The target is the bifunctional protein GlmU from Bacteroidota: MLKIIIPLAGSSELFINAGYHYPKPLIELNGKTMIEWVIENPSKLNRGHQFIFILKEEDIVKYHIDNTLKLLSPGCEIVKLKKSTKGGLCSVLMSIDKIDKDDSLLILNGDQIIDIDFNEVDGYWQKEKVGAGIVTFTSVHPRWSYARIENEEVVQTAEKNPISNQSIAGYYYFDKAEAFFESAYESIKNEVQYEGNYYISPVINQYVLHNRKVRNFAIDKDAYHSFYSPQMLVEYERNNKAELVK

The starting design is a 94-residue minibinder: DDDLDVIFDRIDKAKKGDSDNVVDVERNIFKFVLKALRDNDDDDDDDDSEKSAKSIVKHILKYVDDSDDDDDDSEVLSHLREFLKSILDILFSD

Backbone model:
């Protein structure tokens, strides 16, 4: 079973300060909520899959976001967080009781559109028999995670540090959940953190250390859209008005 | 409790040199701690459920410490000890 984990407990402060009245996942973009756009393409996966959404309790109580997600993805799991975690890796670990050790994992950011064929990418992971897979695009801006590629293998990742020109989109695939949790625990035990937070990209370095196969799938940077700020959302809407279908 | 006895049994089995079981033990401990953290459905103070879960982690840590033999360096017990300290740090912070 593929478990698709989407952390939605991050800050919406930039959007609230810009006058938006809803948390980021519920902000509308070209007539749909951001979360509808996030899940549209991965929902087309042919293999058996289940979404796991990680939510702030306050967003559930105030905005009933859990009900929206259950309507959008019947049979999804909800993980409620009462307190902030020490970063995205720790938030994902809070879903462990919803995951069997032989499940495959796909971890997706909750504020993006990855305009690719998710079945083609999944087919590549299966063909190459990867332990982990990442999606990359070309950039040099320090705000991204980076992957160094040697002989078609991912050999190193770094958070917020351009060790290459291959930035990591908000897409992390792990073939076996057991191996992911083992590597995640190792990353945490070794205190691999950035400004007090644990990120997912260092888990890839644990895979490399254990001689697990890690491959990247390179995409056009125009296929990747991040909505970190309201400016990015407005620019996306402006550029895509004539192409809105559905 | 019966759930703690299961965890202690798994620790004992892992200590006997089945290194493939360490990840299973850590996973089961984490699930048990999360379940304890969530079982307070009364909408009462989060501090009560947090205190209960912290007590469980500390109880398991004491069992690991009491199980450590002077004659052997158990890599399994060392890994579990560091894991339990990490749980206290990441789940119950500050």
């Amino acid at each position: 079973m593929l478990k698709i984990i989407i952390p939605l407990a991050g800050s919406s402060e930039l959007f609230i300060n810009a006058g938006y009245h809803y948390p980021k996942p519920l902000i509308e973009l070209n007539g749909k909520t951001m979360i509808e756009w996030v899940i549209e393409n991965p929902s087309k996966l042919n293999r058996g899959h289940q979404f796991i959404f990680i939510l702030k309790e306050e967003d559930i109580v105030k905005y009933h976001i859990d009900n929206t997600l259950k309507l959008l993805s019947p049979g999804c799991e909800i993980v409620k967080l009462k307190k902030s975690t020490k970063g995205g890796l720790c938030s994902v670990l809070m879903s462990i009781d919803k995951i069997d050790k032989d499940d495959s994992l796909l971890i997706l950011n909750g504020d993006q559109i990855i305009d690719i064929d998710f079945n083609e990418v999944d087919g590549y992971w299966q063909k190459e028999k990867v332990g982990a897979g990442i999606v990359t695009f070309t950039s040099v801006h320090p705000r991204w995670s980076y992957a160094r590629i040697e002989n078609e293998e991912v050999v190193q990742t770094a958070e917020k540090n351009p060790i290459s020109n291959q930035s990591i989109a908000g897409y992390y695939y792990f073939d076996k959940a057991e191996a992911f949790f083992e590597s995640a625990y190792e990353s945490i035990k070794n205190e691999v953190q950035y400004e007090g937070n644990y990120y997912i990209s260092p888990v890839i370095n644990q895979y490399v250390l254990h001689n697990r196969k890690v491959r990247n799938f390179a995409i056009d940077k125009d296929a990747y859209h991040s909505f970190y700020s309201p400016q990015m959302l407005v620019e996306y809407e402006r550029n895509n008005k004539a192409e809105l279908v559905k | 409790d019966d759930d703690l006895d299961v965890i202690f049994d798994r620790i004992d089995k892992a200590k006997k040199g089945d290194s493939d079981n360490v990840v299973d033990v850590e996973r089961n401990i984490f699930k048990f701690v999360l379940k304890a953290l969530r079982d307070n459905d009364d909408d009462d103070d989060d501090d009560d459920s947090e205190k209960s879960a912290k007590s469980i982690v500390k109880h398991i840590l004491k069992y690991v410490d009491d199980s450590d033999d002077d004659d052997d360096d158990s890599e399994v017990l060392s890994h579990l000890r560091e894991f339990l300290k990490s749980i206290l740090d990441i789940l119950f912070s500050d």

The site is largely helical. Target residues L93, M94, I96, F181, Y185 and I188 offer nonpolar surface, accompanied by acidic residues (D97, D100, E178, E182) and many lysines (K82, K83, K86, K101, K189). The binder meets this surface mainly through helices 2 and 4, while helix 3 adds salt bridges to target K82 and K83.

All structures and binding outcomes here are predictions, with no experimental measurements behind them. Each mutant is made from, and compared with, the best design so far, called the template. Mutations are always in the binder, and target residues are identified as such.

## Mutant 1: R38->H

R38, on helix 2, forms a salt bridge with target D97 but also sits near the like charge of target K98. Histidine here is predicted to be neutral, so the template keeps R38. H38 hydrogen bonds to the backbone of target K80, and binder S93 gains a hydrogen bond to target K86. These bonds and the reduced repulsion may offset the lost salt bridge.

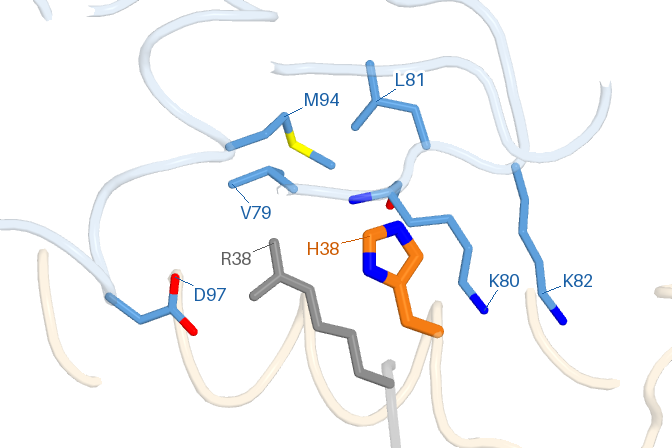
R38->H with target V79, K80, M94 and D97, showing the old side chain in gray, the new one in orange and target residues in blue. In every panel, a dashed line is a polar contact in that particular model; only those that persist from model to model count as bonds in the text.

## Mutant 2: V23->I

V23, on helix 2, rests against target E182. The mutation is predicted to be beneficial, and I23 enters the template. It keeps the same partner, while binder L91 gains a backbone hydrogen bond with target K83. Isoleucine is one carbon larger than valine and may fit more snugly against the nonpolar stem of the glutamate.

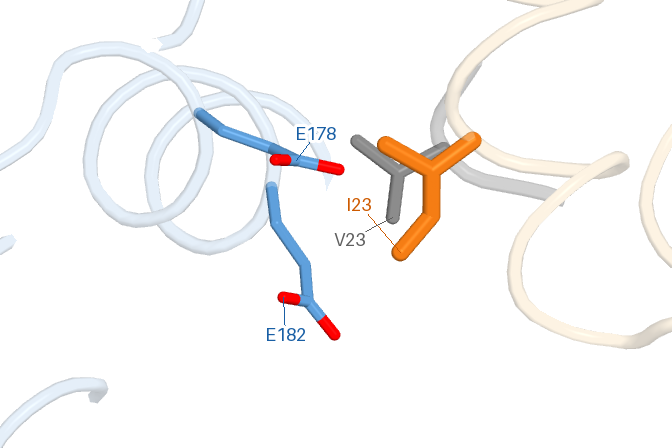
V23->I beside target E178 and E182.

## Mutant 3: L34->M

L34, further along helix 2, contacts target M94. Methionine is predicted to be strongly deleterious. The binder can no longer be placed reliably on the target, so there are no new contacts to interpret. Both residues are hydrophobic, which suggests that the branched shape of leucine matters too.

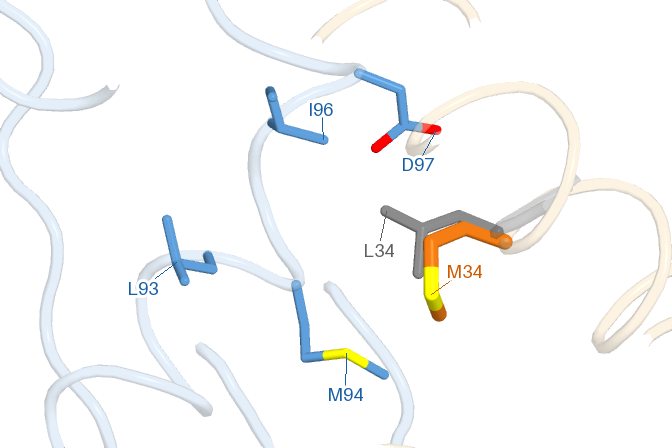
L34->M with target L93, M94, I96 and D97.

## Mutant 4: F30->R

The ring of F30, on helix 2, lies against target L93 and I96. Its replacement is predicted to be strongly deleterious, and no trustworthy arrangement of the complex emerges. A likely reason is the cost of pulling a charged group out of water and setting it against hydrocarbon.

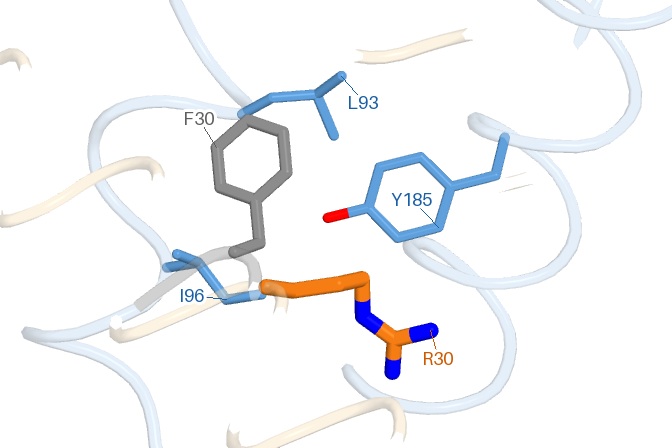
F30->R with target L93, I96 and Y185.

## Mutant 5: E26->L + S93->I

In the template, E26 on helix 2 only grazes target Y185, and the loop residue S93 only grazes target K86. Together the mutations are predicted to be deleterious. L26 now packs against target Y185 and I93 against target T85 and K86, while binder L91 loses its backbone hydrogen bond. The added packing does not pay off, and the contacts do not reveal which mutation is responsible.

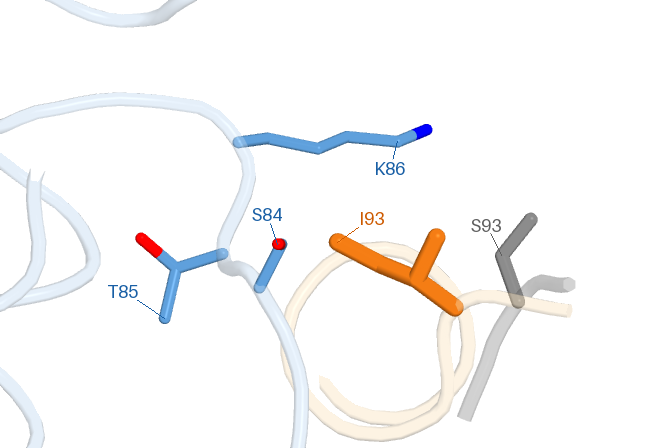
S93->I near target S84, T85 and K86, with the old binder overlaid on the new pose.

## Mutant 6: L37->K + D89->Y

L37, on helix 2, makes marginal contact with target K82. D89, on helix 4, holds target K86 through a salt bridge and a backbone hydrogen bond. This mutant is predicted to be strongly deleterious, and its placement is uncertain. Adding a positive charge and removing a negative one near target lysines could each contribute.

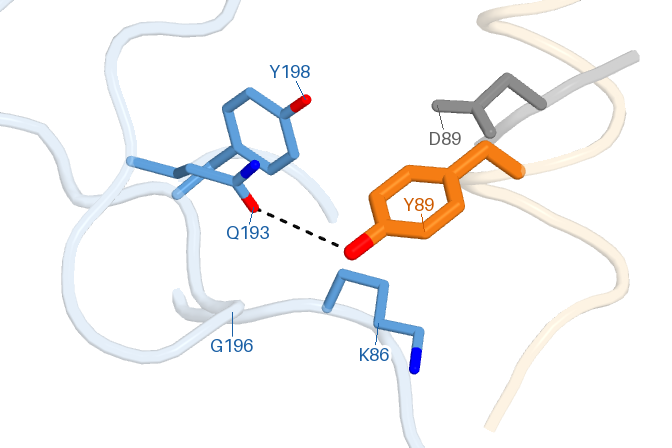
D89->Y with target K86, Q193, G196 and Y198.

## Mutant 7: K31->R + E82->N

K31, on helix 2, lies along target I96 and D97, while E82, on helix 4, packs against target K189 and pairs with its charge. The combination is predicted to be strongly deleterious and yields no dependable model of the complex. Asparagine cannot keep the salt bridge, and the broad tip of arginine may fit poorly, but the two effects cannot be separated.

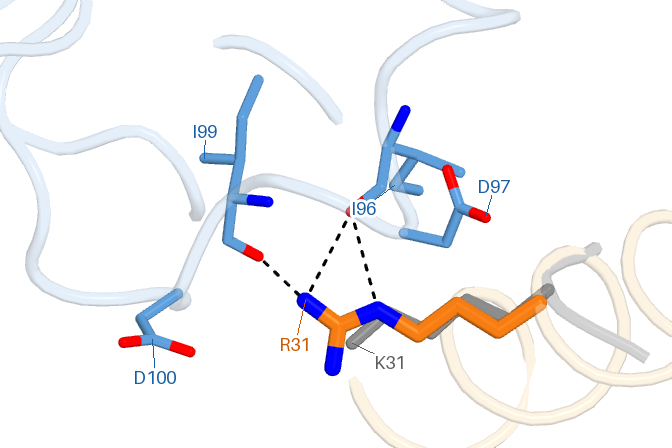
K31->R with target I96, D97, I99 and D100.

## Mutant 8: R27->F + S86->I

R27, on helix 2, contacts target I96, K101 and F181 and hydrogen bonds to the backbone of target I99. S86, on helix 4, scarcely reaches target Y185, I188 and K189. The pair is predicted to be strongly beneficial, and both mutations join I23 in the template.

F27 keeps the packing partners of arginine and adds target D100 and E178, while I86 settles against target Y185 and K189. Binder K31 takes over the hydrogen bond to target I99 and gains a salt bridge with target D100. Binder L34 also reaches target I96, although binder D89 loses its backbone hydrogen bond. Probably the ring suits its partly nonpolar surroundings without repelling target K101, and isoleucine fills space that serine leaves open. Either could supply most of the gain.

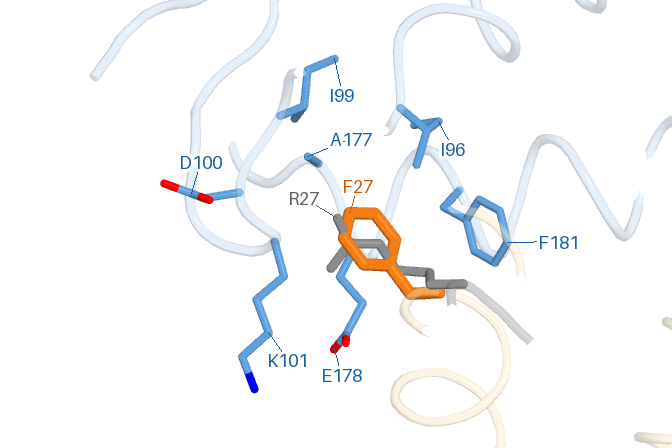
R27->F among target I96, I99, D100, K101, E178 and F181.

## Mutant 9: E82->L

In this template, E82 lies against target K189 without a modelled salt bridge. Leucine is predicted to be strongly deleterious. L82 still touches that lysine, but across the interface binder I23, F27 and F30 lose contact with target E178, D100 and F181, respectively. A negative charge near the lysine may help seat the whole binder, even without a direct ion pair.

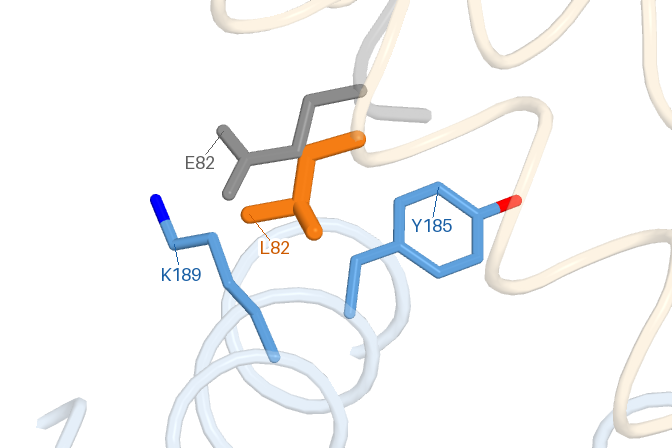
E82->L beside target Y185 and K189.

## Mutant 10: F8->K

F8 belongs to helix 1 and has no lasting contact with the target. The change is predicted to be neutral and is not carried forward. K8 finds no partner either, so distance from the interface probably explains why such a different side chain is tolerated.

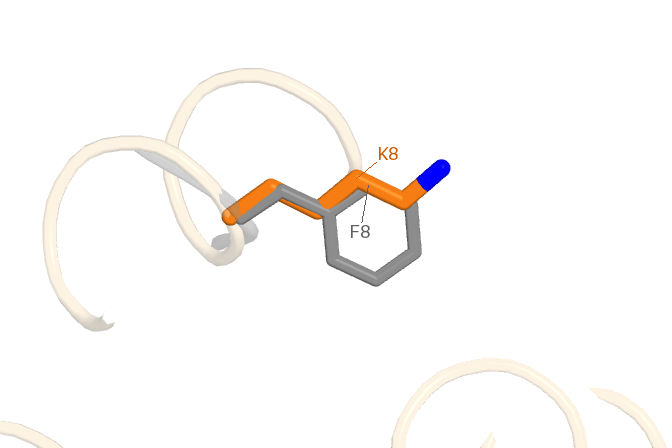
F8->K, with no target residue near enough to draw.

## Mutant 11: F30->E

F30 now touches target F181 as well as target L93 and I96. Glutamate in its place is predicted to be deleterious. The binder shifts, with E30 packing against and hydrogen bonding to target Y185, while binder I23 and F27 give up contacts with target E182 and E178. Since both charges fare badly at position 30, the nonpolar patch seems to need a nonpolar partner.

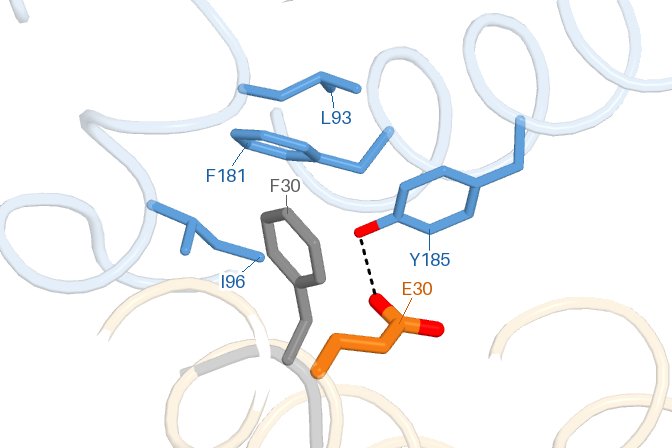
F30->E with target L93, I96, F181 and Y185.

## Mutant 12: L37->E + F83->L

L37 brushes target M94, and F83, on helix 4, sits against the rings of target F181 and Y185. The double mutation is predicted to be strongly deleterious. E37 remains peripheral, near target K83 and M94, while L83 keeps target Y185 but loses target F181. Breaking up the aromatic cluster is a plausible cause, though the new charge at position 37 may share the blame.

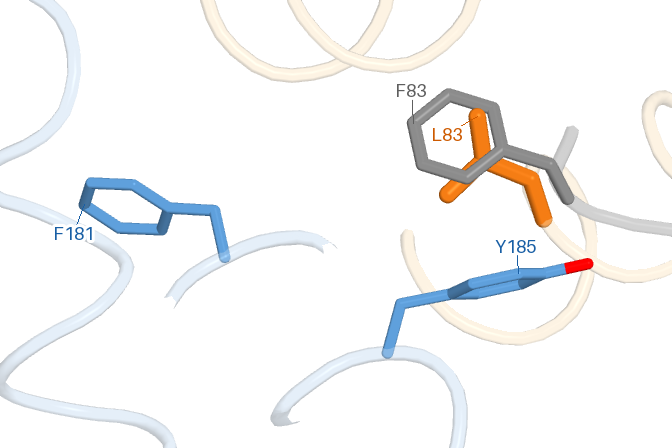
F83->L beside target F181 and Y185.

## Mutant 13: F27->L + E82->W

F27 is surrounded by target I96, D100, K101, E178 and F181, and E82 leans on target K189. Changing both is predicted to be strongly deleterious. L27 retains only target F181, W82 still meets target K189, and binder D24 loses its salt bridge to target K101. Leucine appears too small to replace the ring, but losing E82 is already costly in mutant 9 and could account for much of this result.

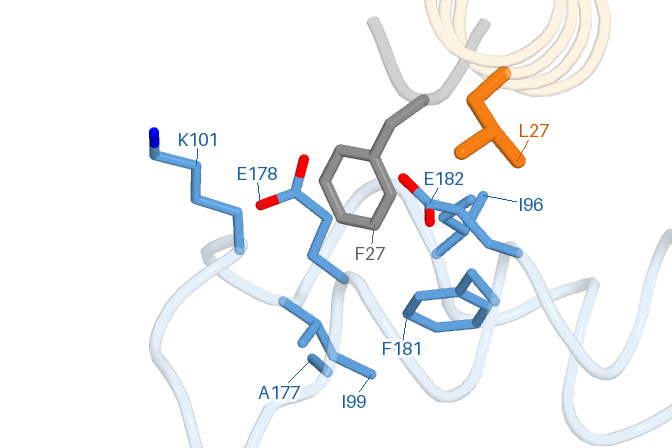
F27->L among target I96, K101, E178 and F181.

## Mutant 14: L37->N

L37 has only its glancing contact with target M94. Asparagine is predicted to be neutral, leaving the template unchanged. N37 makes no persistent contact, and some packing is gained and some lost elsewhere. A hydrophobic side chain seems unnecessary at this edge position.

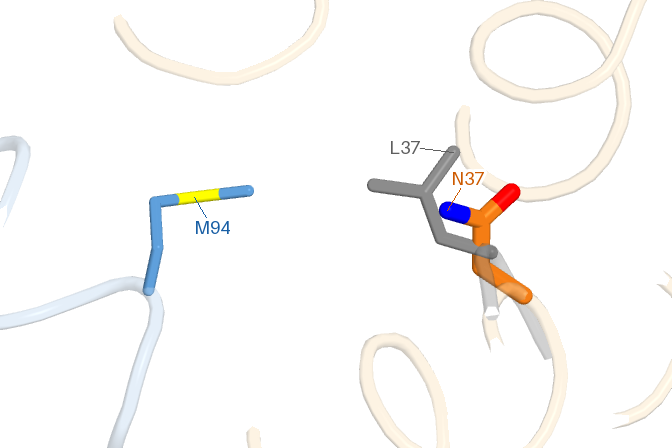
L37->N near target M94.

## Mutant 15: D43->E + E50->N

D43 lies in a loop with no regular target partner, while E50, on helix 3, forms a salt bridge with target K83. This pair is predicted to be neutral and is not kept. Neither new residue engages the target, and binder L91 loses its backbone hydrogen bond with the same lysine. Both links therefore look dispensable, as polar contacts often are when water can replace them.

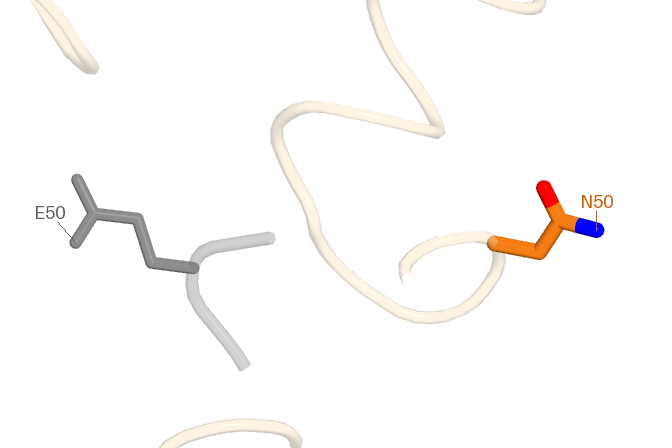
E50->N, with the old binder overlaid on the new pose and no target residue near enough to draw.

## Mutant 16: L37->R

The template's L37 again starts at the fringe of target M94. Arginine here is predicted to be deleterious. R37 skims target K83 and M94, binder R38 comes close to target K98, and binder L91 loses its backbone hydrogen bond. The latter two changes also occur in neutral mutants, so a positive charge beside target K83 is the likelier cause. That would fit the tolerance for uncharged asparagine.

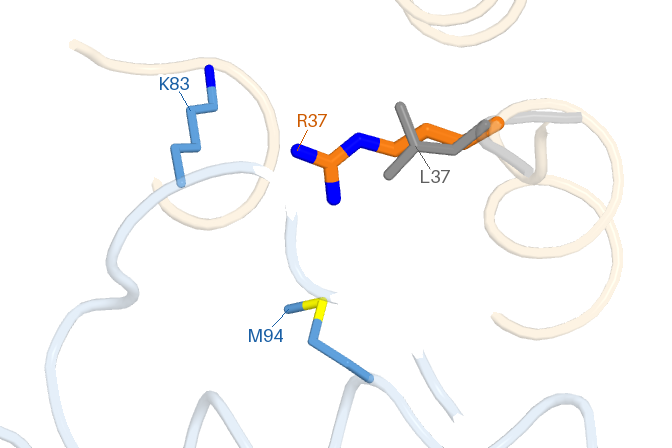
L37->R near target K83 and M94.

## Mutant 17: K31->R + L34->S

K31 packs against target I96 and D97, bonds to the backbone of target I99 and pairs with target D100. L34 covers target M94, I96 and D97. The mutant is predicted to be strongly deleterious. R31 keeps the packing and hydrogen bond but loses the salt bridge, and the small, polar S34 reaches only target M94. Either loss could matter, since neither mutation is tested alone.

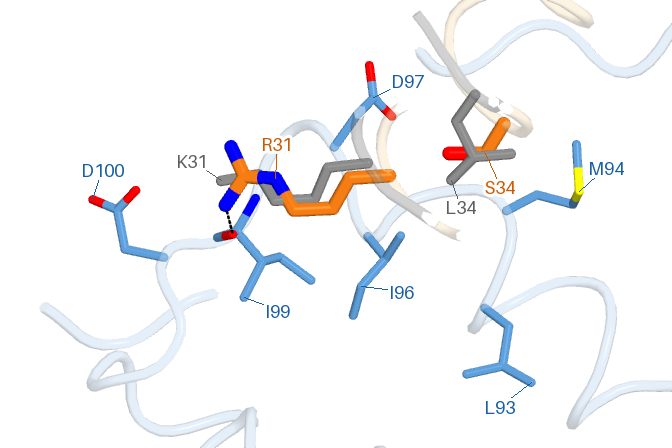
K31->R + L34->S with target M94, I96, D97, I99 and D100.

## Mutant 18: D42->M + L91->Q

D42 is a loop residue without a stable target contact. L91, on helix 4, packs against target M94 and makes the backbone hydrogen bond with target K83. These mutations are predicted to be strongly deleterious. M42 gains no partner, while Q91 still touches target M94 but loses the bond, and binder F30 parts from target L93. A polar amide probably suits the methionine less well than leucine does, although an effect of the loop mutation cannot be excluded.

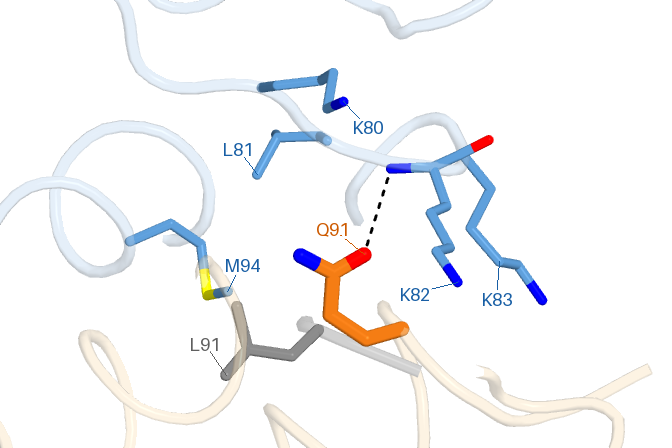
L91->Q near target K82, K83 and M94, with the old binder overlaid on the new pose.

## What this target wants from a binder

The best design carries V23->I + R27->F + S86->I, a set predicted to be strongly beneficial relative to the start, and its interface is modelled with confidence.

Its sequence is: DDDLDVIFDRIDKAKKGDSDNVIDVEFNIFKFVLKALRDNDDDDDDDDSEKSAKSIVKHILKYVDDSDDDDDDSEVLSHLREFLKIILDILFSD

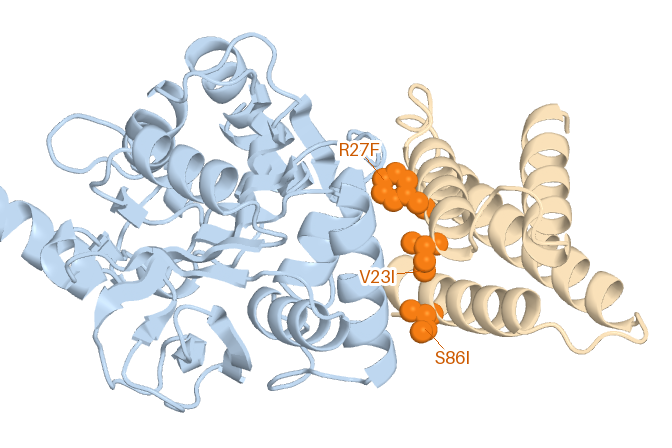
The final complex, with the target in pale blue, the binder in pale orange and the side chains changed by V23->I + R27->F + S86->I as orange spheres.

The predictions favor a hydrophobic face shared between two binder helices. On helix 2, aromatic F27 and F30 cover target I96 and F181, branched L34 meets target M94 and I96, and I23 lies against target E178 and E182. On helix 4, F83 joins target F181 and Y185, I86 spans target Y185 and K189, and L91 covers target M94. Single mutations support the choices at binder positions 23, 30 and 34, whereas the evidence for 27, 83, 86 and 91 comes from pairs.

Around this face, the predictions favor keeping binder E82 beside target K189 and, less certainly, binder K31 by target D100 and binder D89 by target K86. There is more freedom at binder positions 8, 38, 43 and 50, and position 37 accepts an uncharged polar residue.

The models argue against either charge at binder position 30, arginine at 37, and smaller or more polar side chains within the hydrophobic face. They also caution against adding hydrophobic residues indiscriminately: methionine at 34 and leucine at 82 are each predicted to be strongly deleterious, so shape and local charge appear to matter along with hydrophobicity.